# Minibinder design against bacterial NAD(P)H-dependent oxidoreductase subunit E

Target sequence: MSAVAQILSRPDLPDRADRDAPNILKTLLAIQSEVGHVPPASVPEIAAALGVTDAEVAGVLSFYPDLRTSAPGRHVVRVCQGESCVANHCGRVLKEFEKKLGVSLGETTRDGRFTLEKVYCAGNCAAAPTVMIGEDVHGRVTPEKVGTLLKDCR

Starting binder sequence: GIEHLITVHRIVYEGPESREELLEYVEFDSSVSREEVIEKAKEILKKLLKQRKDYKKIRYGETRALAYRGNDIEEFEPRVYRVKN

In silico complex, binder last:
Amino acid sequence: MSAVAQILSRPDLPDRADRDAPNILKTLLAIQSEVGHVPPASVPEIAAALGVTDAEVAGVLSFYPDLRTSAPGRHVVRVCQGESCVANHCGRVLKEFEKKLGVSLGETTRDGRFTLEKVYCAGNCAAAPTVMIGEDVHGRVTPEKVGTLLKDCR
Amino acid sequence: GIEHLITVHRIVYEGPESREELLEYVEFDSSVSREEVIEKAKEILKKLLKQRKDYKKIRYGETRALAYRGNDIEEFEPRVYRVKN
């Protein structure tokens, strides 16, 4: 809660001086960047700070898929969906992650360990398919390696 | 071999969807320390933000920023990765 309040008080947040700009999305993105998600309990505080209703904030939260209302998993798994990785059958790798984790893209496992996301990484065709786990990059990933990659994550 | 890399992404927010574009991809061998790679990532972000003189900017720590002007909303995220194997 204090983290959201501190973000809301930042002088560089949009529209303390610009009444014509839409503030909700920009503010929610700022909160998500710092906190990892937008806590639903913070909706009234956000609404008050922006001079809008709780319903307006909740509406933006539900409308934009990039906004999260729950913490991302401890391990954020990003599977490259760029053109080079598609040509190298990254869809099979993605399907294996979905199968092993029991979630779809954008979802977090019920135990809170993993969030599955897509990424576009066109710069390393020779290492396709590429999977990023946290700050680590893994190349030439096959469906057979998925279990091992996940087993190495706590 | 390659020990670190930077990817520089731009996320453009338009309506109910966002687009993610890879802008830059830089590889570093073992002769460059992780600290130096992080400083390079910060330099890239500063350069990108200078090019957006007419945008308002919000920074998220040292390597991430939101830039916007009216409905044009862009997020820049230089990411530093350690290469496994």

All structures and binding changes described here were computed predictions, not laboratory measurements.

## Round 1: valine in place of Pro78

According to the model, valine in place of the binder's Pro78 likely enhanced binding, and it was carried forward. Neither residue had a lasting contact with the target, and the binder's Leu22 and Ile73 lost some packing, so the contacts did not explain the gain. Valine may simply have suited this strand better than proline.

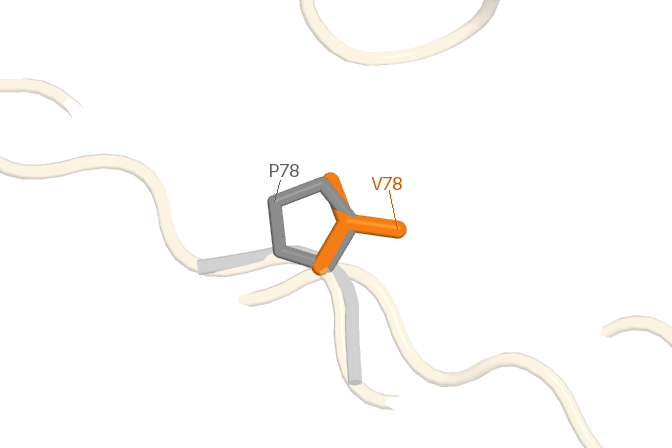
Valine in place of Pro78, with the old side chain gray and the new one orange; target residues, blue in these close-ups, are too distant to appear. Dashes in these pictures mark polar contacts in a single prediction; the text follows the consensus of the predictions, so the two can differ.

## Round 2: aspartate in place of Glu20, glycine in place of Lys57, histidine in place of Lys84

For these three replacements together, the predicted result was parity with the best design so far, and none was kept. Binder positions 20 and 57 lost marginal contacts. In a loop, His84 added hydrogen bonds to the target's Asp136 and the backbone of Gly139, while binder packing against the target's Val137 and Asn124 diminished. Gains and losses may have cancelled.

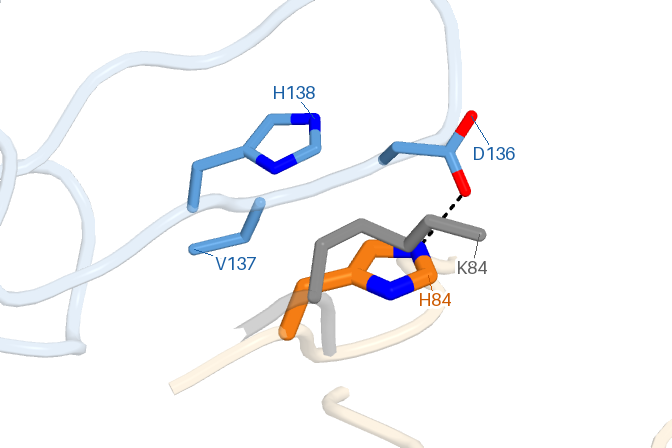
Histidine in place of Lys84, with target Asp136, Val137 and His138.

## Round 3: isoleucine in place of Thr7

With isoleucine in place of Thr7, predicted binding came out stronger, and the replacement was kept. On the binder's first strand, threonine had only grazed the target's Ala122, whereas isoleucine rested against it. A larger, nonpolar side chain plausibly suited alanine's methyl group better. The binder's His9 also gained a hydrogen bond to the backbone of target Cys121, and its Arg59 a backbone bond to target Asp12.

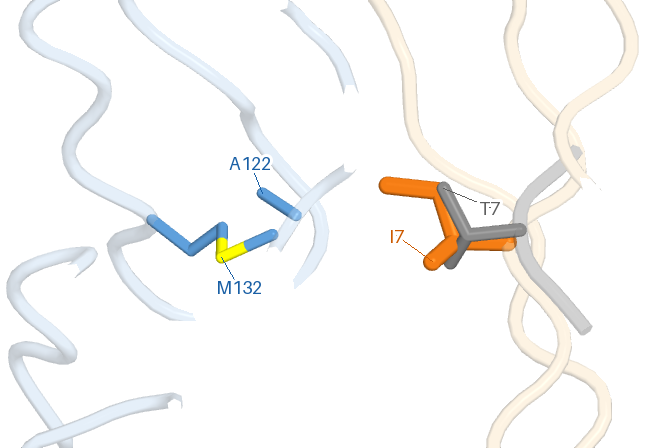
Isoleucine in place of Thr7, with target Ala122 and Met132.

## Round 4: tyrosine in place of Arg59

The model suggested that tyrosine in place of Arg59 likely had no effect on binding, so arginine stayed. On the binder's third strand, arginine had formed backbone hydrogen bonds with the target's Arg10 and Asp12. Tyrosine retained the bond to Arg10, and its ring found no partner.

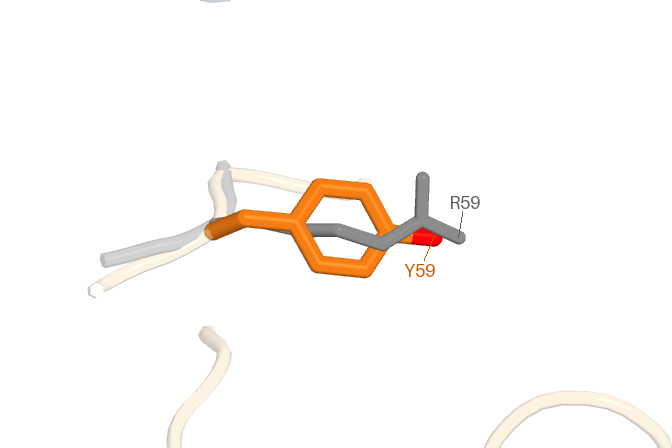
Tyrosine in place of Arg59, with no target residue near enough to draw.

## Round 5: glycine in place of Pro16

The variant with glycine in place of Pro16 was predicted to match the best design so far and was set aside. This binder loop had laid its proline against the target's Phe63, while glycine only skimmed target residues Phe63 to Pro65. A new salt bridge between binder Glu20 and target Arg78 may have compensated.

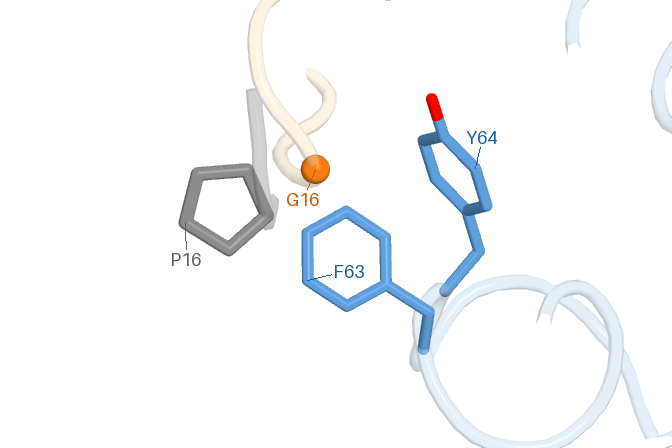
Glycine in place of Pro16, with target Phe63 and Tyr64.

## Round 6: leucine in place of Ile58

With leucine in place of Ile58, modelled binding came out about equal, and isoleucine stayed. Packing from this third-strand position shifted from the target's Leu13 and Pro14 to its Asp12 and Leu13. The two isomers apparently served that loop similarly.

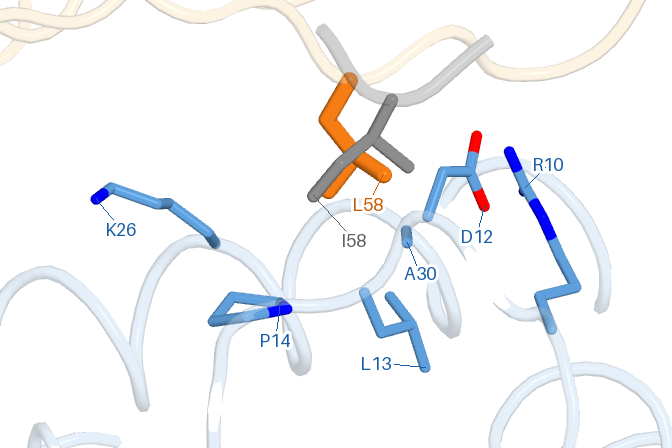
Leucine in place of Ile58, with target Arg10, Asp12, Leu13, Pro14, Lys26 and Ala30.

## Round 7: glutamine in place of Arg79

By the model's account, glutamine in place of Arg79 likely left binding unchanged, and it was not adopted. Arginine on the binder's fifth strand had placed a positive charge near the target's Arg78. Neutral glutamine removed that pairing but made only faint contact, suggesting that any repulsion had cost little.

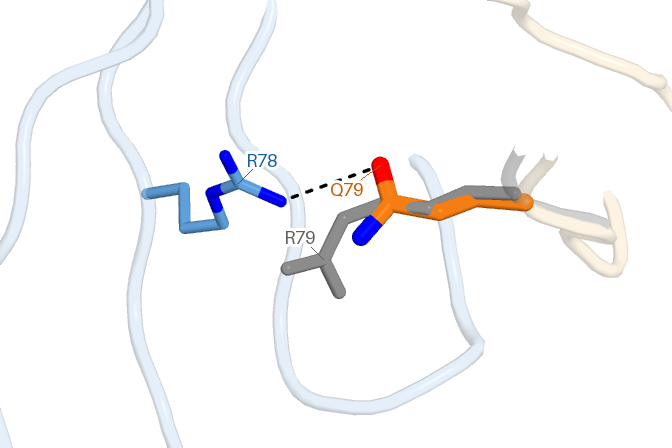
Glutamine in place of Arg79, with target Arg78.

## Round 8: arginine in place of Glu17

For arginine in place of Glu17, the computed result was parity, so glutamate stayed. Neither residue engaged the target consistently from this binder loop, which may explain why reversing the charge mattered little. Elsewhere, the binder gained backbone hydrogen bonds to target Tyr64 and Lys26 but lost contacts with target Asp12 and Pro14.

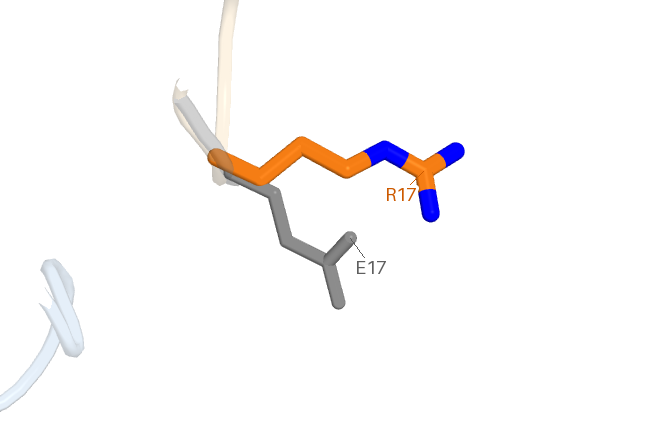
Arginine in place of Glu17, with no target residue near enough to draw.

## Round 9: isoleucine in place of Arg59

With isoleucine in place of Arg59, expected binding came out level with the best design so far, which stood. The backbone hydrogen bonds to the target's Arg10 and Asp12 faded to light contact, while binder Gly70 gained one to target Lys26. As in round 4, the arginine seemed dispensable.

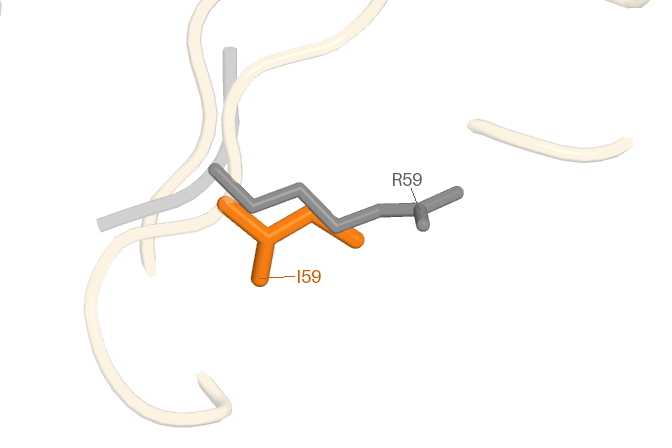
Isoleucine in place of Arg59, with no target residue near enough to draw.

## Round 10: leucine in place of Ile58, tyrosine in place of Arg59, threonine in place of Arg64

The model indicated that these replacements together likely enhanced binding, and all three were carried forward. The binder's Leu58 now made a backbone hydrogen bond with the target's Arg10 and lay against its Pro14 and Lys26. Binder Tyr59 settled against Ser33 and Glu34 on a target helix, as the binder's Tyr60 left Ala30 and Ser33. On the fourth strand, Thr64 lost arginine's slight contact with target Ser33.

Farther away, binder Glu17 met target Pro65, binder Ser18 added a backbone hydrogen bond to target Asp66, and binder Leu66 reached target Leu29.

Leu58 and Tyr59 had each been neutral alone, and Thr64 was never tried alone, so no single replacement could take the credit. Removing the long arginine may have let the third strand settle differently.

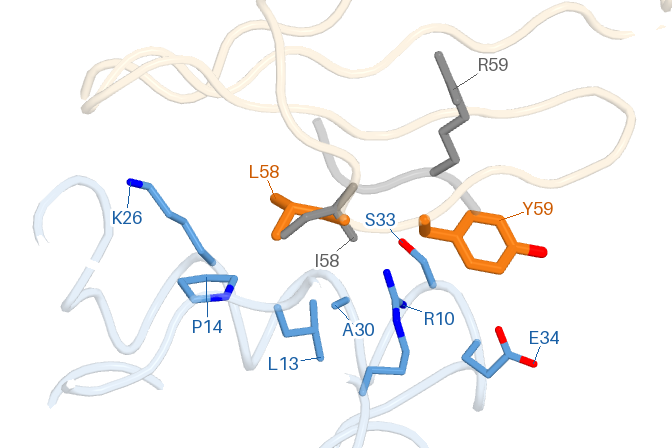
Leucine in place of Ile58 and tyrosine in place of Arg59, with target Arg10, Leu13, Pro14, Lys26, Ala30, Ser33 and Glu34.

## Round 11: valine in place of Leu58

For valine in place of Leu58, the predicted result was a large loss relative to the best design so far, and leucine stayed. Valine rested against the target's Leu13, giving up Arg10, Pro14 and Lys26. Binder Tyr59 left target Ser33, and the recent contacts of binder Glu17 and Ser18 disappeared. The shorter, β-branched side chain probably could not support the new arrangement.

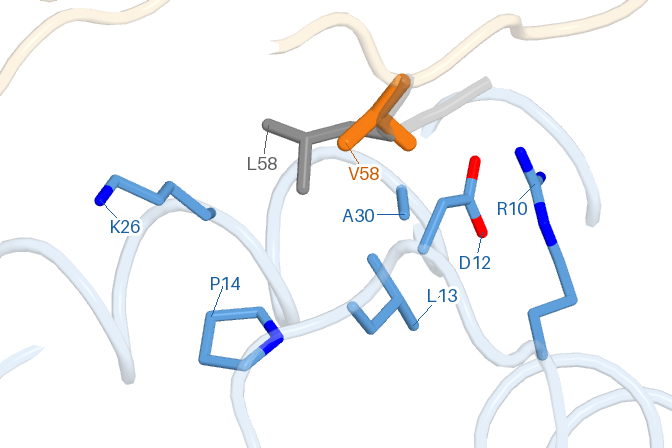
Valine in place of Leu58, with target Arg10, Asp12, Leu13, Pro14, Lys26 and Ala30.

## Round 12: glycine in place of Pro16

With glycine in place of Pro16 in the updated design, modelled binding came out weaker, and proline stayed. Packing against the target's Phe63 dwindled as in round 5, but now the binder also lost Glu17's contact with target Pro65 and Ser18's backbone bond to target Asp66. Proline's rigidity may have mattered more once the loop had these contacts to hold.

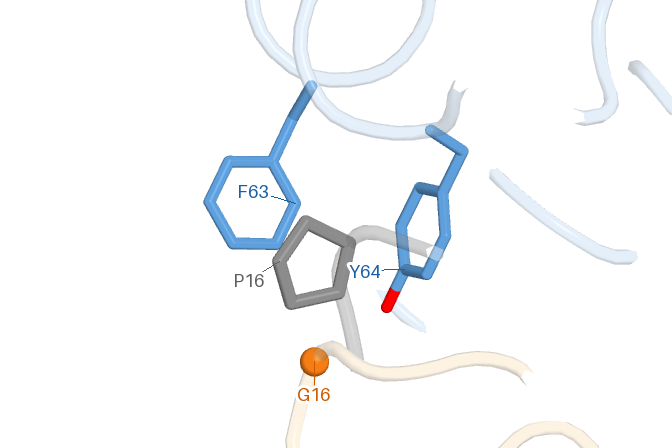
Glycine in place of Pro16, with the old binder overlaid on the new pose and target Phe63 and Tyr64 drawn.

## Round 13: tryptophan in place of Glu77

According to the model, tryptophan in place of Glu77 likely diminished binding, and it was dropped. On the fifth strand, glutamate had lightly touched the target's Arg78, whereas tryptophan only brushed its Ser33. The binder's Leu58 lost its bond to target Arg10, and its Glu17 and Ser18 contacts again slipped. The bulky ring may have unsettled the pose, or a favorable charge near Arg78 may have been missed.

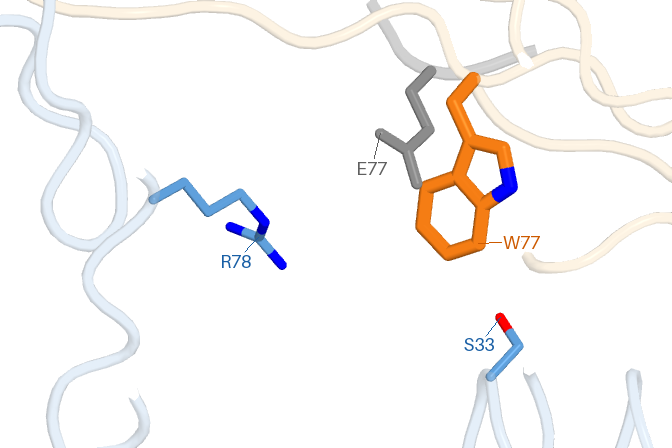
Tryptophan in place of Glu77, with target Ser33 and Arg78.

## Round 14: glutamate in place of Leu58

The variant with glutamate in place of Leu58 showed a predicted loss and was discarded. Glutamate merely skirted the target's Asp12, Leu13 and Pro14, and formed no salt bridge with its Arg10 or Lys26. The binder's Tyr59, Glu17 and Ser18 also lost contacts. A carboxylate presumably fitted poorly where leucine had covered nonpolar surface.

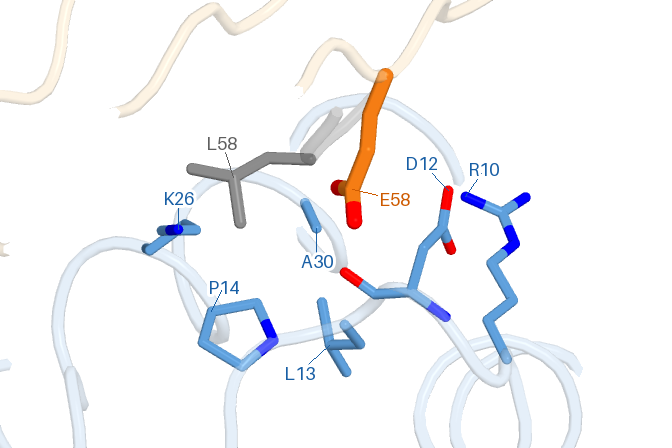
Glutamate in place of Leu58, with target Arg10, Asp12, Leu13, Pro14, Lys26 and Ala30.

## Round 15: alanine in place of Val80

With alanine in place of Val80, computed binding came out about equal, and valine stayed. Both fifth-strand residues only grazed the target's Glu135, so trimming the side chain probably sacrificed little. A new salt bridge from binder Arg82 to that glutamate brought no evident benefit.

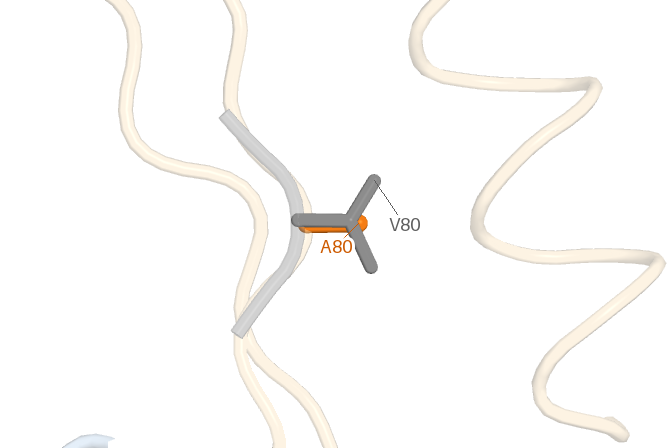
Alanine in place of Val80, with no target residue near enough to draw.

## Round 16: tyrosine in place of Leu66

The model suggested that tyrosine in place of Leu66 likely diminished binding, so leucine stayed. From the binder's fourth strand, tyrosine kept contact with the target's Leu29 and extended to its Ser33. Yet binder Glu17 lost target Pro65, and binder Ser18 lost its backbone bond to target Asp66. The larger ring may have nudged that loop out of position.

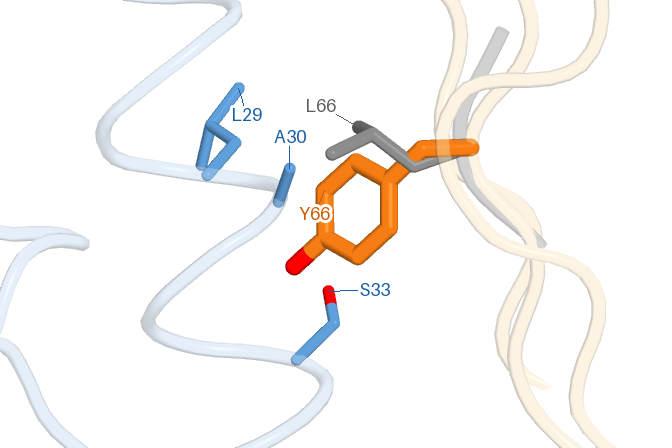
Tyrosine in place of Leu66, with target Leu29, Ala30 and Ser33.

## The final design

The best design overall came from round 10 and carried Ile7, Leu58, Tyr59, Thr64 and Val78. Its predicted binding was far better than the starting binder's, and its interface was modelled with confidence.

Final binder sequence: GIEHLIIVHRIVYEGPESREELLEYVEFDSSVSREEVIEKAKEILKKLLKQRKDYKKLYYGETTALAYRGNDIEEFEVRVYRVKN

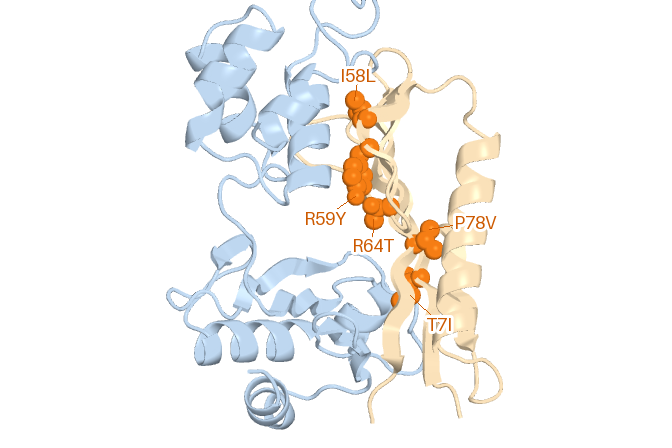
The final complex, with the target pale blue, the binder pale orange and side chains differing from the start as orange spheres.

## What this target wants from a binder

The predictions favored nonpolar side chains of the appropriate shape: isoleucine at binder position 7 against target Ala122, and leucine at 58 against target Pro14 and Lys26. Leucine at 66 suited target Leu29. Tyrosine at 59 reached target Ser33 and Glu34 when accompanied by Leu58 and Thr64, and valine at 78 helped without direct contact.

They also favored proline at binder position 16 against target Phe63, with Glu17 and Ser18 meeting target Pro65 and Asp66. Every variant predicted to be weaker had lost the Glu17 contact and the Ser18 backbone bond.

The binder's Tyr81, Arg82, Val83 and Lys84 ran along target residues Glu135 to His138, combining packing with backbone hydrogen bonds. Binder Tyr25 met target Asn124, and Tyr68 and Ile73 covered target Lys26. These contacts were part of the modelled interface, though their side chains went largely untested.

In the final setting, the predictions disfavored valine or glutamate at binder position 58, glycine at 16, tyrosine at 66 and tryptophan at 77. Charge changes at binder positions 17 and 79, tried earlier, offered no predicted advantage.